Mutations in a minibinder designed against the enamine deaminase RidA

The target is RidA, a YjgF/YER057c/UK114 family protein from Alphaproteobacteria: MSKPSKEFINPTTLIAPAAAVYSHIAKVRRGTIVYISGQVPSDASGKIIGEGEFEAQVEQVFANLKIAVEAAGGVMADIVKLNYFLAAEVDQVDVPKMRPIRDRYLNVAKPPASTFVVVSRLMRPGWLIEIEAVAAIDD

The starting binder has 77 residues: SDEEEIEIRRQILLFTVRQQKEMLQLFYEKGAATEEMKNAREELKEAEKILQGKPTKEELDKIYKIASEAGGLMPTH

Here is the predicted structure of the unmutated complex.
């Protein structure tokens, strides 16, 4: 096989992507496609972790994404798309505090494609962020 | 053509740089701007001046990197 299984593409005819945060395009040529349901800041018992604490909730959600992708036989670097759902009560100036946490879980040199939206609320009171993912596992 | 591509890139970057300056102003007004954000805002001001003229391809490449790095400091995307 002469081409890589994954390619991340940022055409200059689109806006410059946020460095280390996302790529415009994640092109997958082969491998197993894994859809990961939205992860919430709860532990395995359903208890909210980090209630009222945005950074703690971000950490828990990324830890849960890691658990999910590993259960599917992959690693965090196999994630090619993230969709972020942020609760409206989170102060916009606090959102950048997510970056040092996210950087520990993702490949900052080739970040996944992403969507980031603010919603009026998440399904359970106290959840500040939910993240769903798609991974491609080249096996 | 090369000239058409340069003009398209200029327009996209000019829009981006202006939006980034507005977002950084919000952080400034709320007392939440970091030193990195203040430095990025100054780079974006200089980038805007270049984009309002006739930038070279090399200038566009440099400004693309400036805009990409500034975007990494903000609640974008």
């Amino acid at each position: 096989m002469s081409k890589p299984s994954k390619e991340f593409i940022n055409p200059t005819t689109l806006i410059a992507p946020a460095a280390a945060v996302y790529s415009h395009i994640a092109k997958v040529r082969r491998g197993t496609i894994v859809y990961i349901s939205g992860q919430v800041p709860s532990d395995a018992s359903g208890k909210i972790i980090g209630e009222g604490e945005f950074e703690a909730q971000v950490e828990q959600v990324f830890a849960n994404l890691k658990i999910a992708v590993e259960a599917a036989g992959g690693v965090m670097a196999d994630i090619v798309k993230l969709n972020y759902f942020l609760a409206a009560e989170v102060d916009q100036v606090d959102v950048p505090k997510m970056r040092p946490i996210r950087d520990r879980y993702l490949n900052v040199a080739k970040p996944p494609a992403s969507t980031f939206v603010v919603v009026s609320r998440l399904m359970r009171p106290g959840w500040l962020i939910e993240i769903e993912a798609v991974a491609a596992i080249d096996d | 053509s090369d000239e058409e591509e340069i003009e398209i890139r200029r327009q996209i970057l000019l829009f981006t740089v202006r939006q980034q300056k507005e977002m950084l102003q919000l952080f400034y007004e709320k007392g939440a701007a970091t030193e990195e954000m203040k430095n990025a805002r100054e780079e974006l001001k200089e980038a805007e001046k270049i984009l309002q003229g006739k930038p070279t391809k090399e200038e566009l490449d440099k400004i693309y990197k400036i805009a990409s790095e500034a975007g990494g400091l903000m609640p974008t995307h």

The site has two main parts, a target loop running from Thr12 to Tyr22 and a mostly helical stretch around Val93 and Pro96. The binder's first and third helices reach both, and its C-terminal tail extends to target Ser114. All structures and effects described here come from computation, not from experiment. Each candidate is made from the reference, the best design so far, and replaces it only by coming out ahead.

The first candidate has arginine in place of binder Thr16, a first-helix residue that only grazes target Ile15. It comes out ahead in the prediction and becomes the reference. Arg16 lies against Ile15 and hydrogen-bonds to the backbone of target Ala16, so its longer side chain probably spans a gap that threonine leaves open.

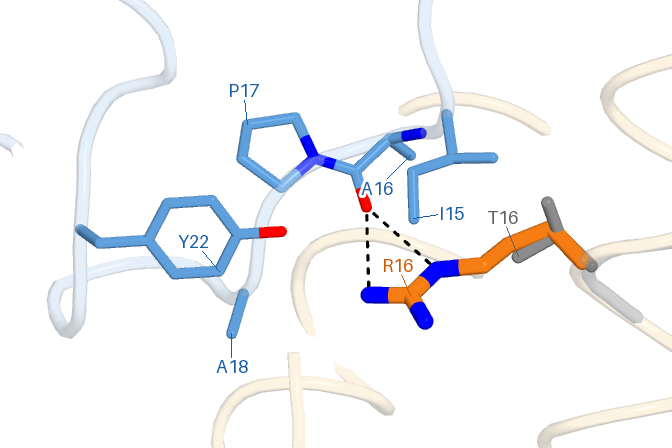
Arginine (orange) in place of binder Thr16 (gray), with target residues in blue, including Ile15 and Ala16. Throughout, dashed lines are the polar contacts of just the one model drawn; the text counts only contacts that most of the models share.

The next candidate puts phenylalanine in place of binder Arg9, arginine in place of Ala32 and lysine in place of Pro75. On the target, Arg9 touches Thr12, Ala32 touches Val93, and Pro75 touches Val95 and Pro96. The prediction puts it far behind. No reliable bound arrangement emerges, so contacts cannot explain the loss.

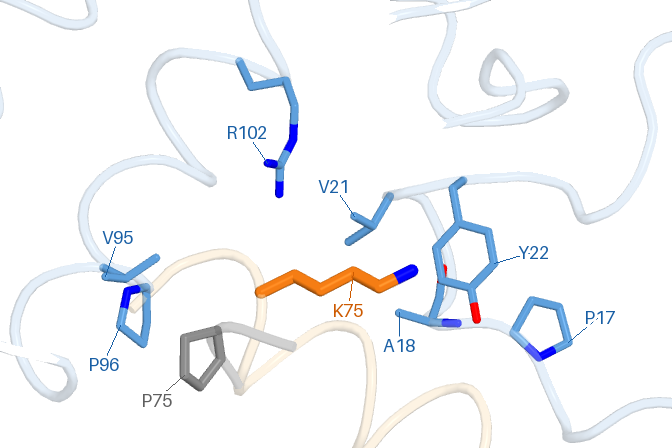
Lysine in place of binder Pro75, laid onto the reference pose near target Val95, Pro96 and Arg102.

Phenylalanine in place of binder Pro75 alters the tail where it rests on target Val95 and Pro96. The modelled interaction gets stronger, and the mutation is kept. Phe75 retains those neighbours and adds target Val21, Tyr84, Met98, Arg99, Arg102 and Phe116. The aromatic ring appears to fill a largely hydrophobic pocket that proline only borders.

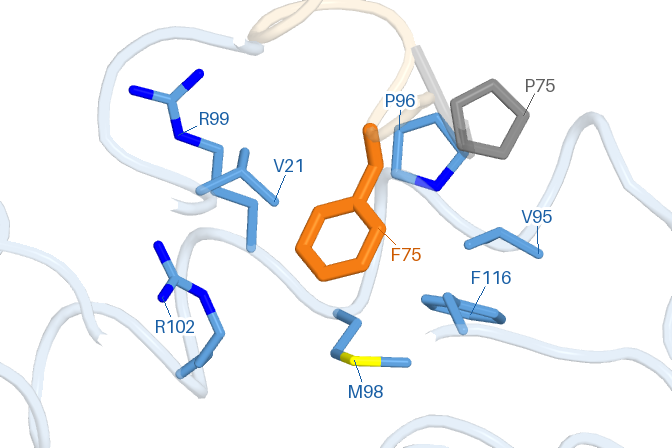
Phenylalanine in place of binder Pro75, among target Val21, Val95, Pro96, Met98 and Phe116.

Valine in place of Ala32 enlarges a binder loop residue that meets target Val93. The prediction is essentially unchanged, and alanine stays. Valine finds no partner beyond Val93, which may be why the added bulk gains nothing.

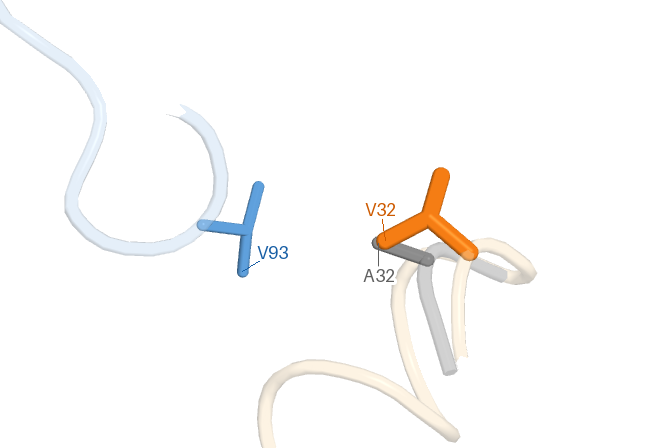
Valine in place of binder Ala32, beside target Val93.

Aspartate in place of Thr76 adds a negative charge where the binder's tail skims target Ala18 and Tyr22. This candidate is about level with the reference and is set aside. Asp76 remains peripheral, and a new hydrogen bond from binder His77 to the backbone of target Ser114 brings no evident benefit.

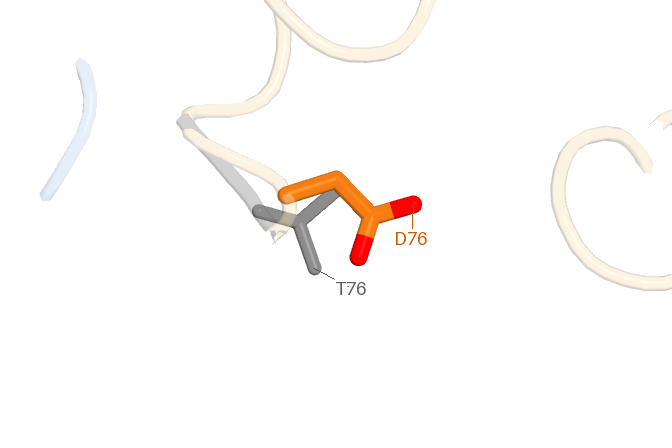
Aspartate in place of binder Thr76, with no target residue close enough to draw.

In the binder's third helix, alanine in place of Glu58 removes a charge that has no lasting contact with the target. The modelled interaction holds steady. Ala58 also lies off the interface, and it is not adopted.

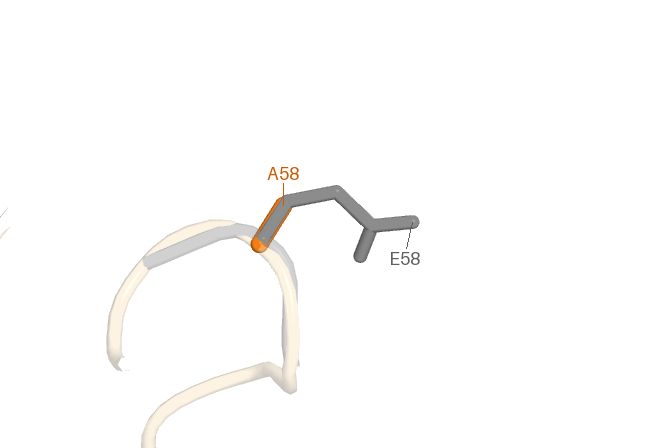
Alanine in place of binder Glu58, with no target residue in drawing range.

Leucine in place of binder Lys21 changes a first-helix position that has no stable target partner. The result is a near tie, so lysine remains. Leucine does not engage the target either, and binder Phe75 loses touch with target Tyr84 at no apparent cost.

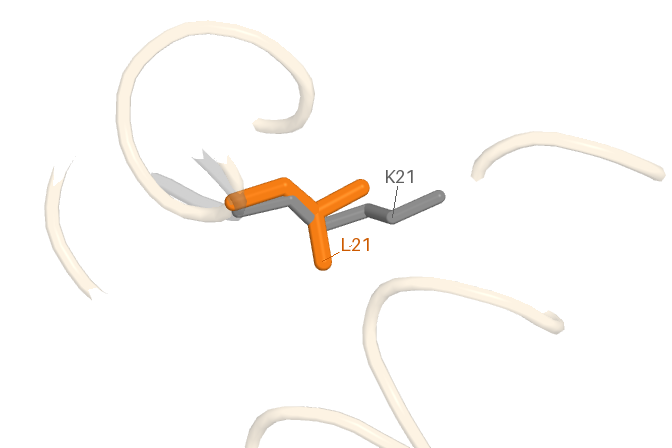
Leucine in place of binder Lys21, with no target residue near enough to show.

Another candidate combines glutamine in place of binder Leu13, histidine in place of Arg16 and aspartate in place of Thr76. Leu13 has no regular partner, Arg16 engages target Ile15 and the Ala16 backbone, and Thr76 skims target Ala18 and Tyr22. The combination comes out ahead in the prediction, and all three mutations enter the reference. His16 gives up arginine's hydrogen bond but rests against both Ile15 and Ala16. Gln13 and Asp76 gain no contacts, while binder His77 again bonds to the target Ser114 backbone. A snug fit of the histidine ring is a plausible cause, since Asp76 alone makes little difference, but its effect is not isolated.

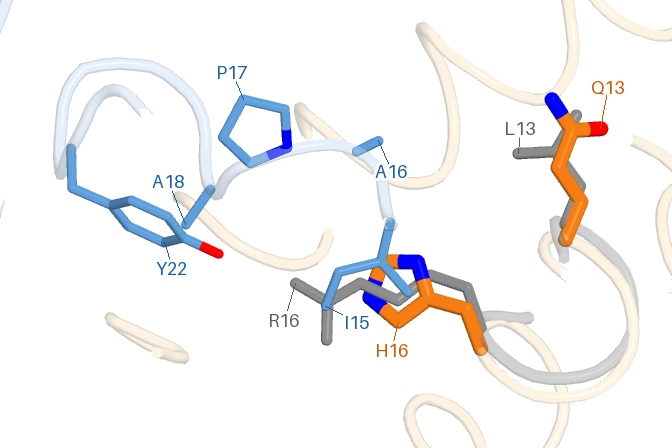
Histidine in place of binder Arg16 and glutamine in place of Leu13, with target Ile15, Ala16 and Pro17.

Isoleucine in place of binder Leu26 comes with leucine in place of Ala32 and valine in place of Ser68. Leu26 touches target Gln92 and Val93, Ala32 touches Val93, and Ser68 hydrogen-bonds to the target backbone at Pro17 and Ala19. The modelled interaction gets much weaker. Ile26 hardly reaches its partners, although Leu32 still meets Val93. Val68 contacts target Ala16 and Ala19 and keeps a main-chain bond to Ala19, but lacks serine's hydroxyl bonds. Unpaired target backbone groups and a looser fit at position 26 may both contribute.

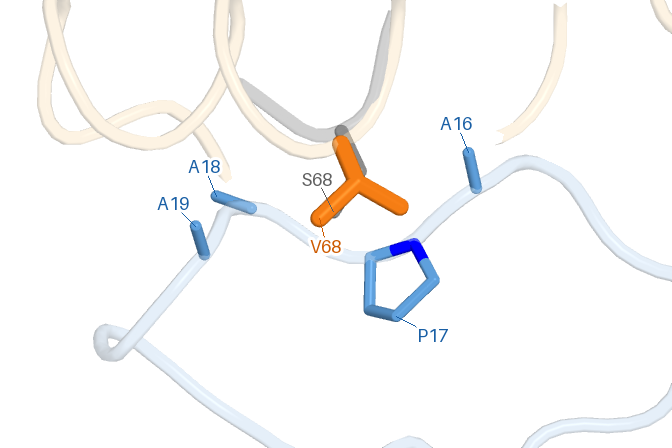
Valine in place of binder Ser68, beside target Ala16 through Ala19.

Within the binder's first helix, lysine goes in place of Ile12, aspartate in place of Met23 and methionine in place of Phe27. On the target, Ile12 covers Thr13 and Ile15, Met23 grazes Gln92, and Phe27 covers Val93 and Pro96. This candidate falls far behind in the prediction. Lys12 only brushes Thr13, Asp23 has no steady partner, and Met27 keeps just Val93. Binder Arg9 and Leu26 also lose their contacts, though Met37 picks up target Pro96. Reduced hydrophobic coverage of both parts of the site is the likely cause.

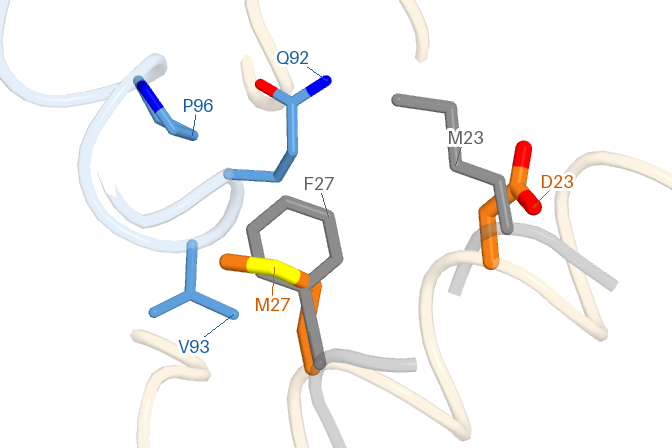
Methionine in place of binder Phe27 and aspartate in place of Met23, with target Gln92, Val93 and Pro96.

Valine in place of binder Ile12 is joined by isoleucine in place of Tyr64 and histidine in place of Leu73. Ile12 meets target Thr13 and Ile15, Tyr64 spans target Thr12, Ala16 and Pro17, and Leu73 grazes target Pro96 and Arg99. The modelled interaction weakens. Val12 shifts to target Leu14 and Ile15, Ile64 holds only Thr12, and His73 stays marginal. The smaller side chains at 12 and 64 probably cover the target loop less well.

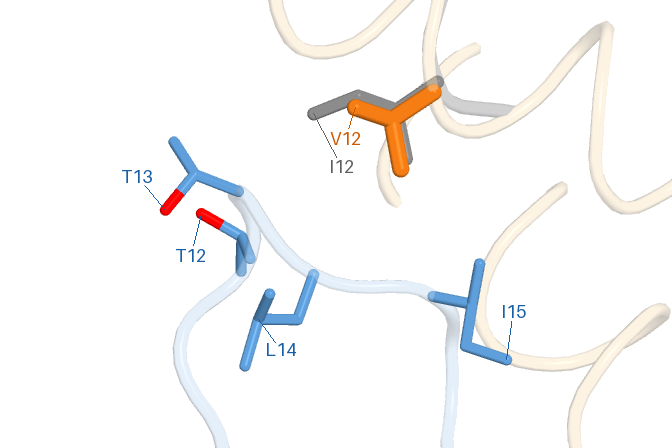
Valine in place of binder Ile12, beside target Thr12 through Ile15.

Methionine in place of binder Ile12 accompanies serine in place of Gly71 and lysine in place of Leu73. Ile12 sits on target Thr13 and Ile15, whereas Gly71 lightly touches target Ala18 and Leu73 skims Pro96 and Arg99. The prediction shows a large setback. Met12 trades Ile15 for target Leu14, and binder Arg9 leaves target Thr12. Lys73 stays marginal, while Ser71 settles against Ala18 and binder Met23 against target Gln92. A disturbed fit along the loop, or a positive charge near Arg99, could outweigh those additions.

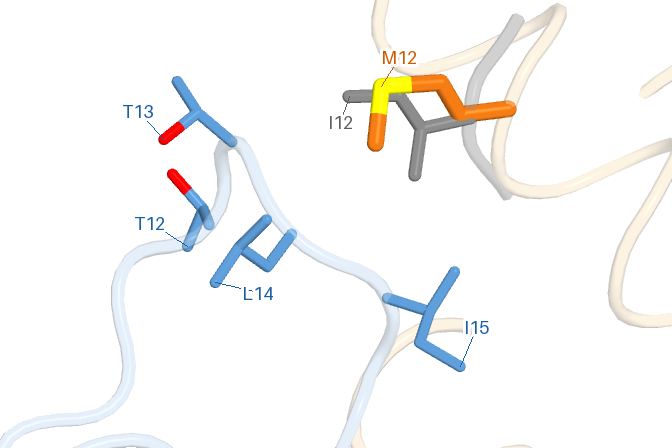
Methionine in place of binder Ile12, beside target Thr12 through Ile15.

Next come leucine in place of binder His16, arginine in place of Lys30 and tyrosine in place of Ala32. His16 contacts target Ile15 and Ala16, Lys30 forms a salt bridge with target Asp91, and both Lys30 and Ala32 touch target Val93. The modelled interaction is much weaker. The new residues preserve these contacts, but binder Leu26 loses target Gln92 and Phe75 loses target Pro96. Crowding around Val93 is possible, though the contacts do not explain so large a drop.

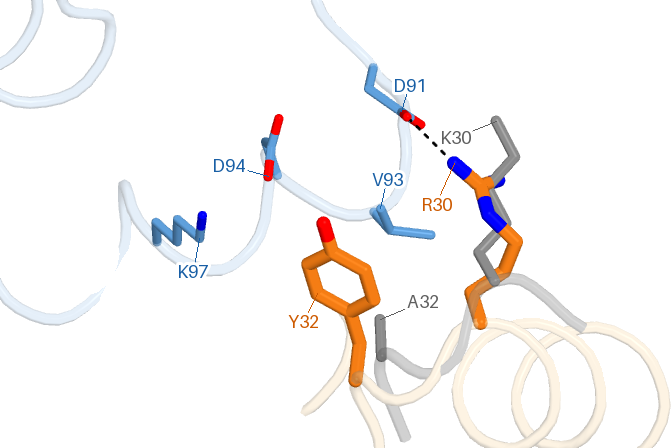
Arginine in place of binder Lys30 and tyrosine in place of Ala32, near target Asp91 and Val93.

Threonine in place of binder His16, proline in place of Phe75 and threonine in place of Asp76 restore three starting residues. His16 lies on target Ile15 and Ala16, Phe75 fills the pocket, and Asp76 skims target Ala18 and Tyr22. The candidate comes out far behind in the prediction. Both threonines make only glancing contact, and Pro75 reaches just target Gln92, Val95 and Pro96. Binder Leu26 also loses target Val93, and His77 loses target Phe116. Given the earlier single mutations, positions 16 and 75 probably account for much of the loss.

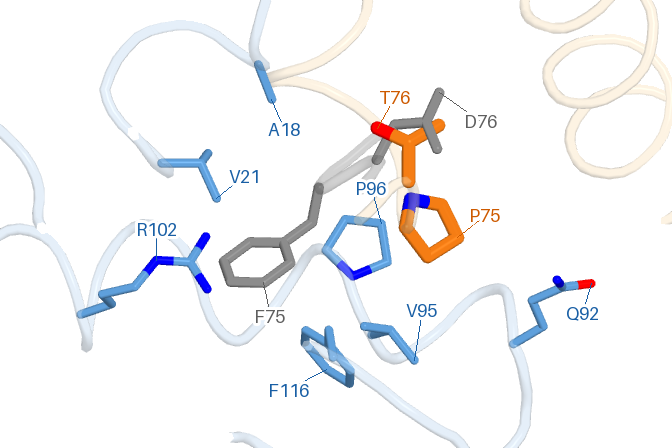
Proline in place of binder Phe75 and threonine in place of Asp76, with target Ala18, Val95, Pro96 and Phe116.

Valine in place of Met74 shortens a residue of the binder's third helix that grazes target Pro96. The prediction hardly moves, and methionine is retained. Val74 is equally peripheral, while binder Met23 gains contact with target Gln92 and Phe75 loses Pro96.

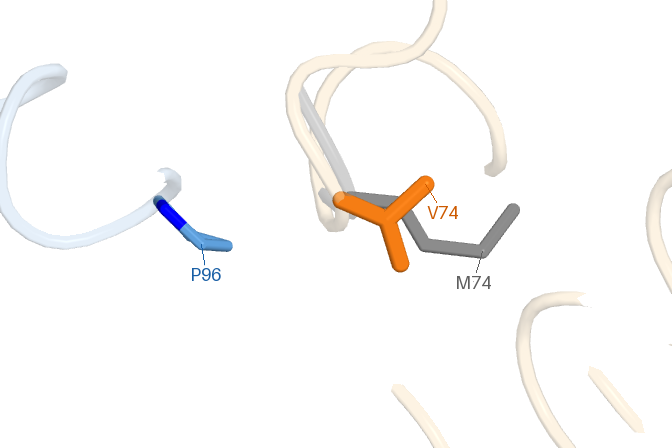
Valine in place of binder Met74, near target Pro96.

Arginine in place of binder His16 is combined with valine in place of Ala32 and leucine in place of Met37. His16 touches target Ile15 and Ala16, Ala32 touches target Val93, and Met37, in the second helix, has no steady partner. The modelled interaction gets weaker. Arg16 regains its bond to the Ala16 backbone, Val32 keeps Val93, and Leu37 stays off the target, but binder Leu26 loses target Gln92 and Val93. The result fits a preference for histidine at 16, although the change at Leu26 could also explain it.

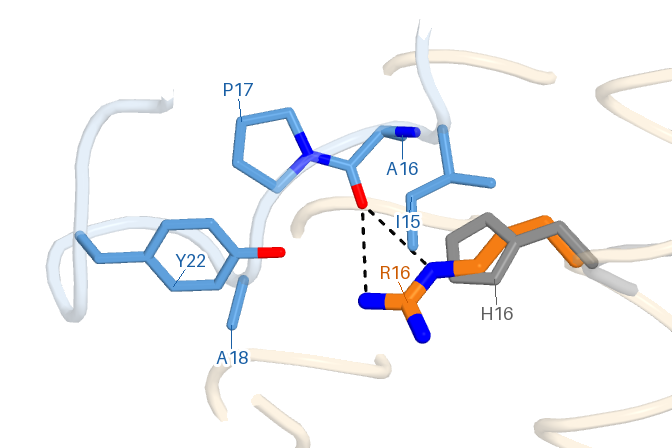
Arginine in place of binder His16, with target Ile15, Ala16 and Pro17.

Serine in place of binder Ala32 adds a hydroxyl at the contact with target Val93. The candidate is about even with the reference and is not kept. Ser32 still meets Val93, suggesting that a small polar residue is tolerated here.

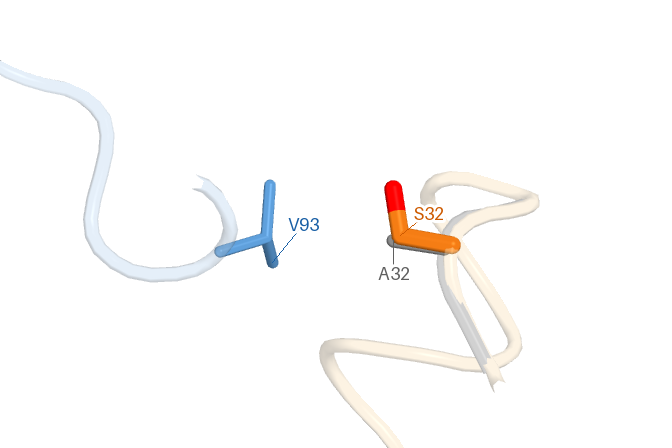
Serine in place of binder Ala32, beside target Val93.

The best design carries Gln13, His16, Phe75 and Asp76, has a confidently predicted interface, and comes out far ahead of the start: SDEEEIEIRRQIQLFHVRQQKEMLQLFYEKGAATEEMKNAREELKEAEKILQGKPTKEELDKIYKIASEAGGLMFDH

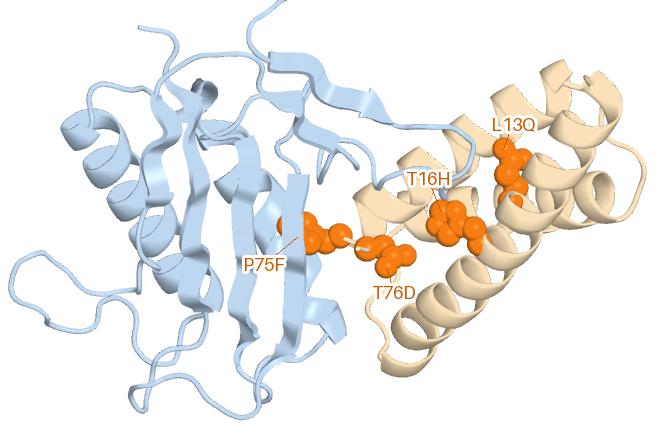
The final complex, with the target pale blue, the binder pale orange and the side chains that differ from the start as orange spheres.

Against this target, the predictions most clearly favor a large hydrophobic ring at binder position 75, in the pocket lined by target Val21, Met98 and Phe116, and a side chain at 16 that reaches target Ile15 and Ala16. Arginine serves there, and histidine possibly better. Along the target loop, the favored design also keeps hydrophobic Ile12, aromatic Tyr64 and the hydroxyl of Ser68. Binder Leu26 and Phe27 cover target Val93, Lys30 pairs with target Asp91, and His77 hydrogen-bonds to target Ser114. Support for these retained residues comes only from contacts and combined mutations.

Binder position 32 accepts alanine, serine or valine, with larger residues appearing only in combinations that fall far behind. The single mutations at 21, 58, 74 and 76 matter little. The predictions disfavor combinations that empty the pocket, put charges on hydrophobic contacts or remove the serine's bonds to the target backbone.